# Designing a minibinder for an actinomycete RidA family protein

Target sequence: MRPSTPPPAPTRYRDGTSWEAWAGYSRAARAGTFISVSGTTAPQGAERFPGDTYGQTAAALRRVIEAVEALGGVDSDITRTRILLVPGADVDAASRAHREILGHVAPANSLYFVAGLVGEGLLVEVEADAVLAPGMAVSEDQAVPG

Starting binder sequence: SDAERAERKQRILEKALKIVREFLEEQGEDVDNAEELPVDDDNVYVYKLKNYIVYIEYDPDENTATVTIRER

Backbone model:
Amino acid sequence: MRPSTPPPAPTRYRDGTSWEAWAGYSRAARAGTFISVSGTTAPQGAERFPGDTYGQTAAALRRVIEAVEALGGVDSDITRTRILLVPGADVDAASRAHREILGHVAPANSLYFVAGLVGEGLLVEVEADAVLAPGMAVSEDQAVPG
Amino acid sequence: SDAERAERKQRILEKALKIVREFLEEQGEDVDNAEELPVDDDNVYVYKLKNYIVYIEYDPDENTATVTIRER
């Protein structure tokens, strides 16, 4: 038994924030059939959802799904979510948003209080992983006899 | 040559796209209005439709494309 080929380099998805270039990260990365999604907050979450844990969670989860889609997956490929809350954030509201958006998927989930998030007014940050089915290969050698 | 490699890539991608279009049209999707999603890889193409995500990755070492069509 021997290894056949090295794994391909990851394909990256960036949604255009300056933080990605500055800090050297991507919104998500795909290696083979595995997708990792960076810690994600609601876009303009402090301004759009001030004090609103449900709203920030829902928007963050939708952004996670968009990142998975950008790398060829769908929400049902998500196997893992982590919800990080600032102290005092409404746990029940975060759980409700998760149930409404990903309850049909039922991923492995962790929910934590952390000391704080990077950004004034941010209540929630979400991480996720997804696992995809392999794709179909297409090559020149599949010629159709004429 | 660089021209020969580009032409081969184009032929394989056109074959992959034909397979994808035929499937999606059979499902009733509006393939002409698919949204192309940005990825940081010149060999990867991702399209979002109403009910599907399409992922195409070209491998220049193997001269193959991998196609994934997922119902969303």

Every structure and outcome here comes from computer prediction, not measurement.

## Candidate 1

Methionine goes in place of binder Ala65, whose backbone pairs with target Val138, and aspartate in place of Arg70, which touches target Val74 and forms a salt bridge with Asp77. Is predicted binding increased, decreased or unchanged?

Sharply decreased, with no reliable pose. Aspartate may repel target Asp77, and methionine may crowd the paired strands. The starting binder remains the working design.

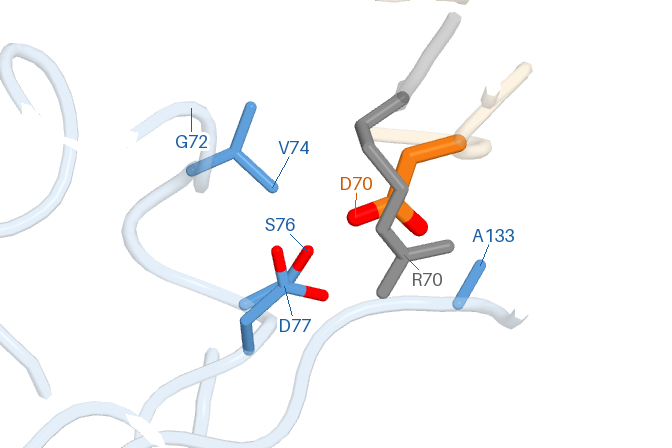
Aspartate in place of Arg70 near target Val74 and Asp77, with the old side chain gray, the new one orange and target residues blue. Dashes in these pictures mark polar contacts in a single prediction; a bond that most other predictions lack is treated as absent in the text.

## Candidate 2

Binder Val67 pairs its backbone with target Met136. Is predicted binding weaker or stronger with asparagine in place of Val67 and leucine in place of Arg70?

Much weaker, and the binder cannot be placed confidently. Asparagine suits a strand less well than valine, which may matter, but the substitutions cannot be judged separately.

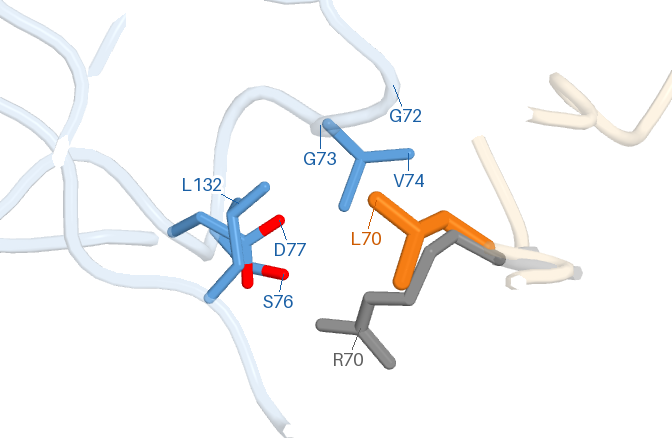
Leucine in place of Arg70, overlaid on the earlier pose near target Val74 and Asp77.

## Candidate 3

Binder Arg11, on the first helix, forms a salt bridge with target Glu140. What is expected of tyrosine in place of both Arg11 and Arg70?

Probably greatly diminished binding. No dependable pose emerges; losing both positive charges beside acidic partners may contribute.

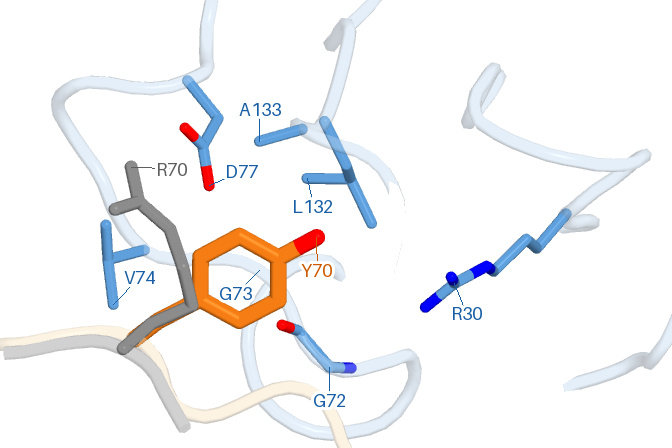
Tyrosine in place of Arg70, overlaid on the earlier pose near target Val74 and Asp77.

## Candidate 4

Binder loop residue Leu37 rests against target Glu69 and Ala70, and strand residue Glu57 grazes target Thr11. Suppose arginine goes in place of Leu37, tyrosine in place of Glu57 and glutamate in place of Ala65. What happens?

Predicted binding weakens greatly. With the pose uncertain, contacts cannot identify a cause.

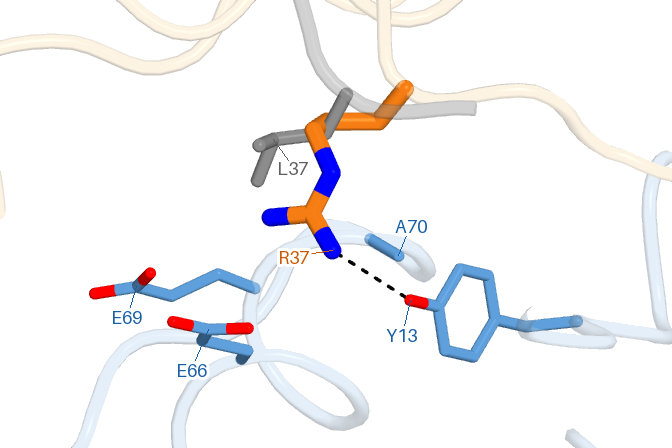
Arginine in place of Leu37 near target Glu66, Glu69 and Ala70.

## Candidate 5

Val46, on the binder's first strand, lies against target Ala70. Would tyrosine in place of Val46 compromise the hold?

Yes, the predicted hold loosens, and no trustworthy pose results. The ring may be too large to fit against the target helix.

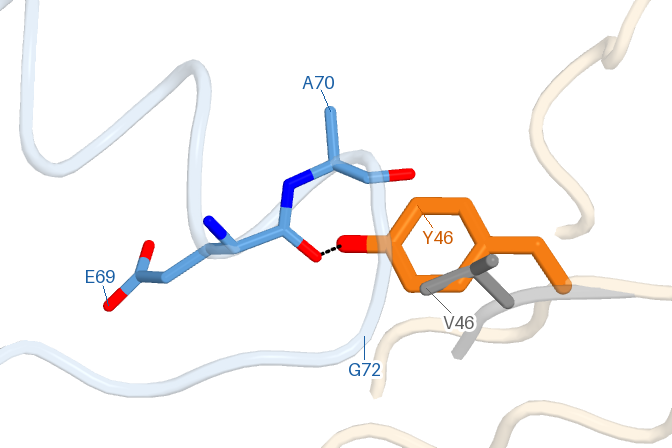
Tyrosine in place of Val46 near target Glu69, Ala70 and Gly72.

## Candidate 6

Is predicted binding worse or better with tyrosine in place of Leu37, the binder's loop contact with target Glu69 and Ala70?

Better, and this becomes the working design. Tyr37 keeps both contacts and reaches target Glu66, so its broad ring probably covers more of the helix. Nearby, binder Val39 meets target Thr11, and binder Asp40 gains a salt bridge and hydrogen bonding with target Arg12.

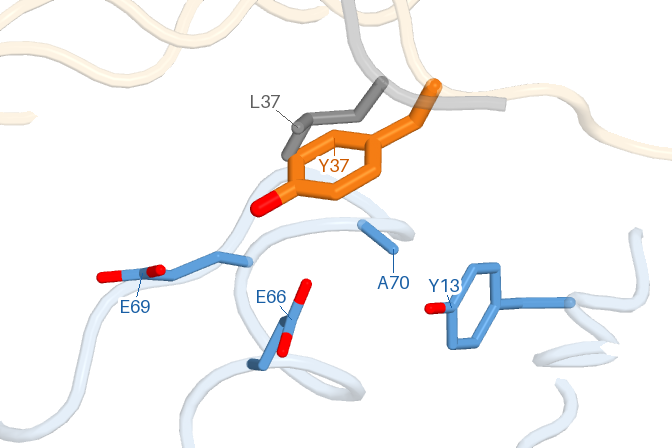
Tyrosine in place of Leu37 near target Glu66, Glu69 and Ala70.

## Candidate 7

Binder Pro38 brushes target Tyr13, while binder Thr68 skims target Gly72 and Gly135. Does glutamate in place of Pro38, with asparagine in place of Thr68, increase predicted binding, decrease it or leave it unchanged?

It increases, and both carry forward. Glu38 remains peripheral, but Asn68 hydrogen-bonds to the backbone of target Ala133. That bond may explain the gain, which comes although binder Arg8 loses target Glu140; neither substitution is tested alone.

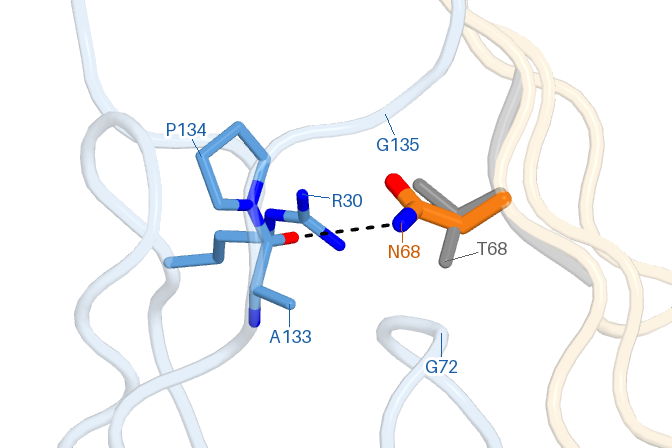
Asparagine in place of Thr68 near target Ala133, Pro134 and Gly135.

## Candidate 8

Binder Asp42 has no lasting target contact, and Thr64 only grazes target Val138 and Ser139. Is predicted binding weaker or stronger with proline in place of Asp42 and valine in place of Thr64?

Neither, so the working design stands. Pro42 makes no steady contact, and Val64 settles against target Ala137 without evident benefit.

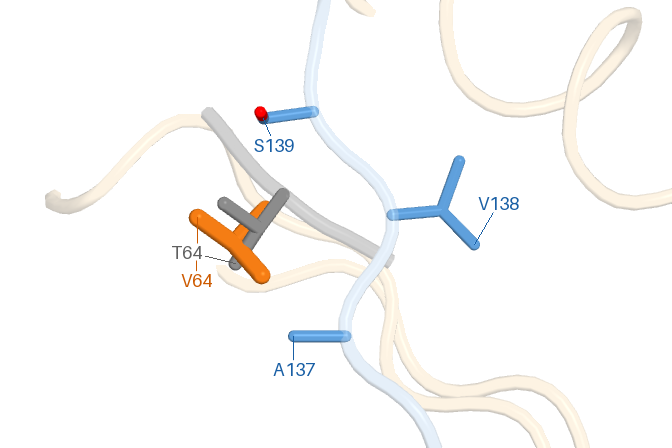
Valine in place of Thr64 near target Ala137, Val138 and Ser139.

## Candidate 9

Binder Asp41 hydrogen-bonds to target Thr11, Val46 touches target Ala70, and Thr64 sits at the interface's edge. What is expected of asparagine in place of Asp41, threonine in place of Val46 and valine in place of Thr64?

Probably improved binding, and all three join the working design. Asn41 keeps its bond, Val64 meets target Ala137, and binder Arg8 regains its salt bridge. Thr46, similar in size to valine, adds a hydrogen bond to the backbone of target Ala70. That plausibly helps, though the credit belongs to the combination.

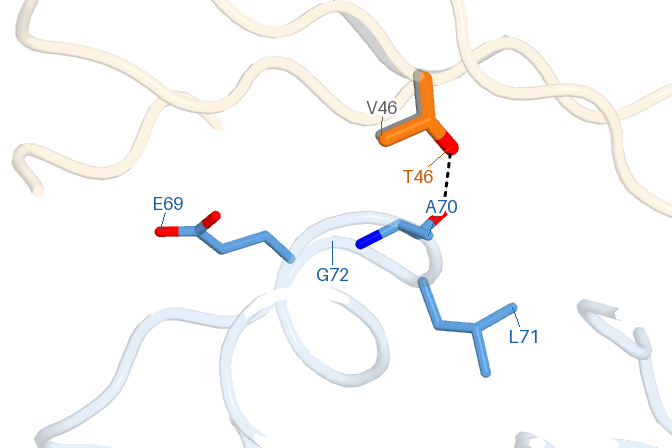
Threonine in place of Val46 near target Ala70 and Leu71.

## Candidate 10

Binder Arg11 pairs with target Glu140, and binder Glu57 now brushes target Pro8. Suppose tyrosine goes in place of Arg11 and proline in place of Glu57. What follows?

Binding would probably weaken greatly. Tyr11 touches target Glu140 without a salt bridge, Pro57 has no steady contact, and binder Asn41 loses target Thr11. The missing charge or a proline-distorted strand could be responsible.

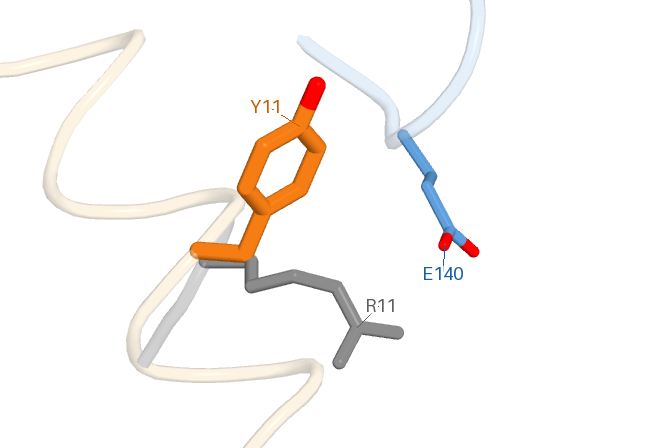
Tyrosine in place of Arg11 beside target Glu140.

## Candidate 11

Binder Arg70 still contacts target Val74 and Asp77. Would serine in place of Arg70 compromise the hold?

Unlikely; the predicted hold stays about the same, and the working design keeps arginine. Ser70 touches target Val74 but forms no salt bridge. That bridge appears dispensable here, so its loss alone may not explain Candidates 1 to 3.

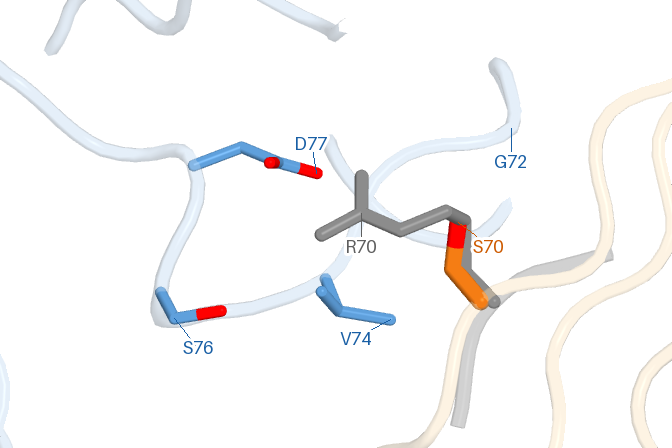
Serine in place of Arg70 near target Val74 and Asp77.

## Candidate 12

Binder Thr46 touches target Ala70 and bonds to its backbone. Is predicted binding worse or better with tyrosine in place of Thr46?

Far worse. Tyr46 touches target Glu69 and Ala70 and bonds to the Glu69 backbone, but binder Tyr37 loses Glu69 and binder Asn68 trades target Ala133 for Arg30. As in Candidate 5, the ring seems too bulky.

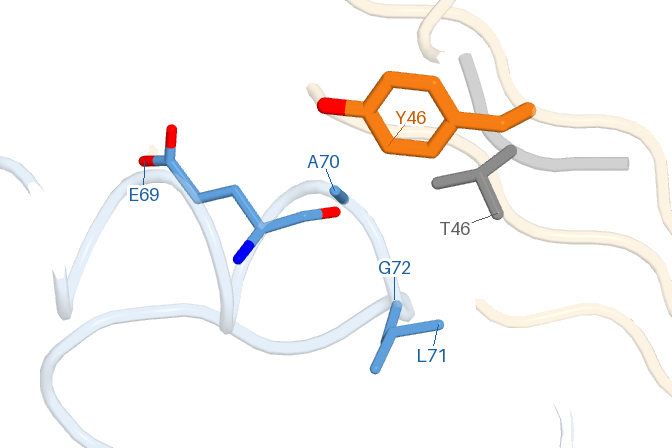
Tyrosine in place of Thr46 near target Glu69 and Ala70.

## Candidate 13

Binder Ile12 rests on target Ser139 and Glu140, while loop residue Ala34 has no stable contact. With valine in place of Ile12 and glycine in place of Ala34, is predicted binding increased, decreased or unchanged?

Essentially unchanged, and neither is kept. The shorter Val12 retains only target Glu140. Binder Asn63 gains a hydrogen bond to that glutamate, perhaps offsetting the salt bridge binder Arg8 loses.

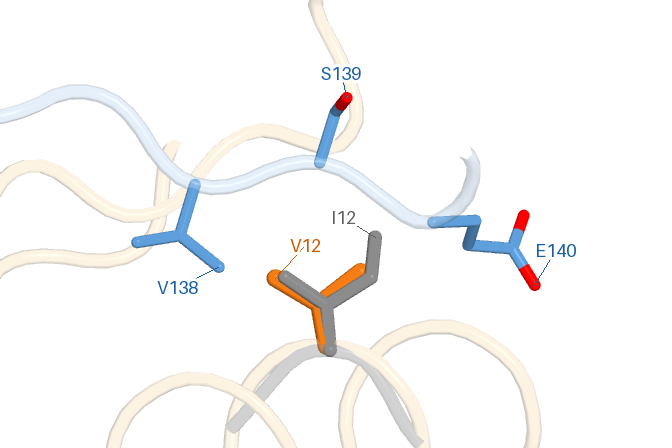
Valine in place of Ile12 near target Ser139 and Glu140.

## Candidate 14

Binder Phe23 and Val31 lack steady target contacts. Is predicted binding weaker or stronger with tyrosine in place of Phe23, proline in place of Val31 and, again, valine in place of Ile12?

Neither, so none is adopted. The same exchange occurs around target Glu140, and binder Ile19 loses target Met136. Tyr23 and Pro31 stay out of contact, which may explain why they are tolerated.

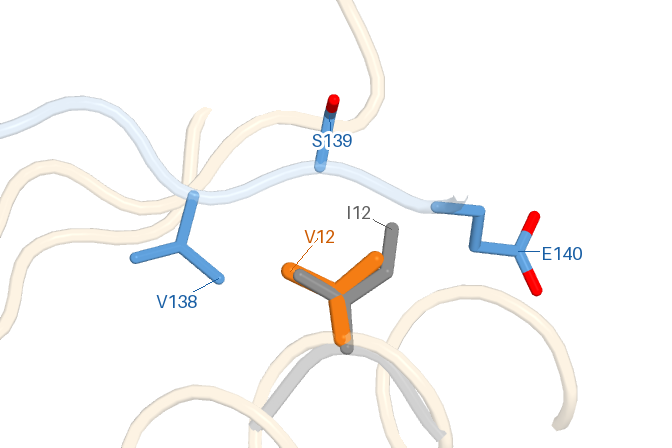
Valine in place of Ile12 near target Val138, Ser139 and Glu140.

## Candidate 15

Binder Ala65 pairs its backbone with target Val138. What is expected of isoleucine in place of Ala65?

Probably diminished binding. The pairing survives, but binder Ile19 loses target Met136, and binder Arg8 loses its salt bridge. Extra bulk may displace the binder's helix, consistent with the large predicted losses in candidates carrying methionine or glutamate here.

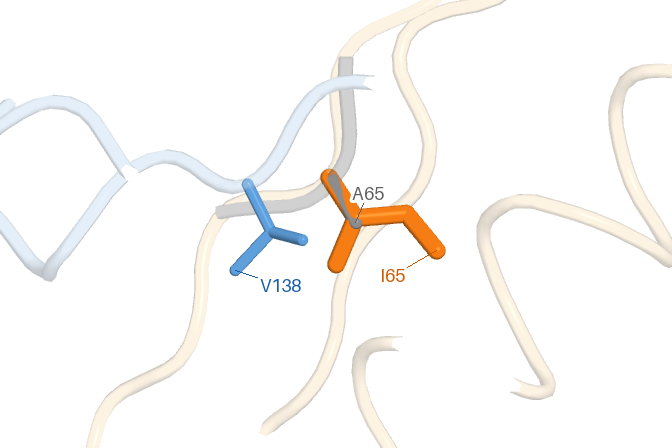
Isoleucine in place of Ala65 beside target Val138.

## Candidate 16

Binder Ile12 and Arg70 contact the target as before, while loop residue Asn43 has no regular partner. Suppose valine goes in place of Ile12, aspartate in place of Asn43 and serine in place of Arg70. What happens?

Probably little change in binding, and the working design stays. Val12 still touches target Glu140 and Ser70 target Val74, while Asp43 finds no partner. Salt bridges from binder positions 8 and 70 both disappear, suggesting neither is essential.

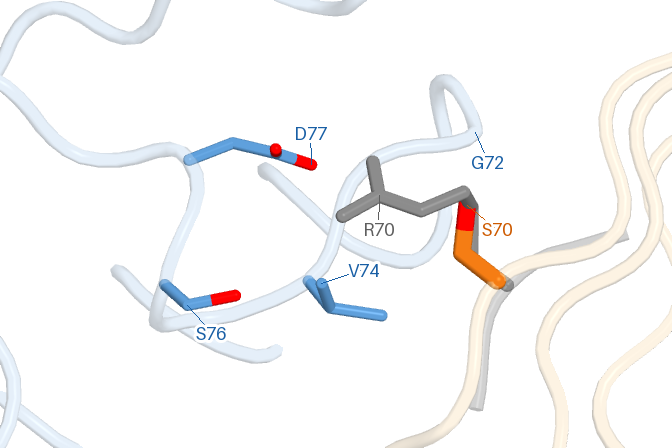
Serine in place of Arg70 near target Val74, Ser76 and Asp77.

## What this target wants from a binder

Candidate 9 is the best overall, with a confidently modelled interface and far better predicted binding than the start. It carries Tyr37, Glu38, Asn41, Thr46, Val64 and Asn68.

Final binder sequence: SDAERAERKQRILEKALKIVREFLEEQGEDVDNAEEYEVDNDNVYTYKLKNYIVYIEYDPDENVATVNIRER

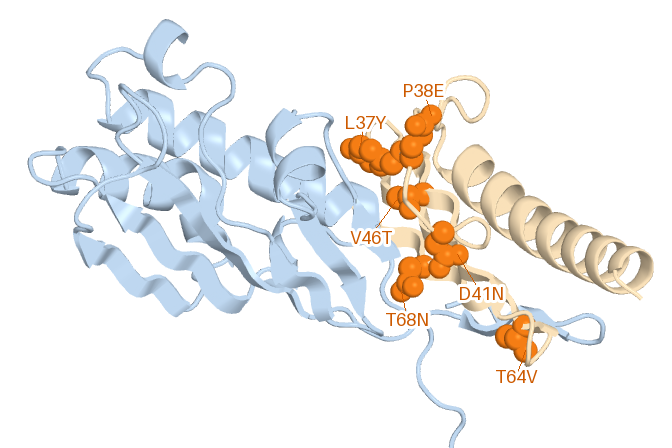
The final complex, with the target pale blue, the binder pale orange and side chains that differ from the start as orange spheres.

The predictions favor a binder strand whose positions 65 and 67 pair with the backbone of target Val138 and Met136, with small alanine at 65 and strand-friendly valine at 67. Against the target helix around Ala70, they favor tyrosine at binder position 37, the only gain isolated to one substitution, and a compact residue at 46. Threonine at 46 and asparagine at 68 reach the target's backbone, though each appears in an improvement only alongside other changes.

The favored design also keeps binder Asp40 and Asn41 against target Arg12 and Thr11, and binder Arg11 beside target Glu140. Binder position 12 tolerates valine, and position 70 serine.

The predictions argue against bulk at binder positions 46 and 65. Proline at 57, tyrosine at 11, asparagine at 67, and aspartate, leucine or tyrosine at 70 also warrant caution, though their large predicted losses all come from combined substitutions.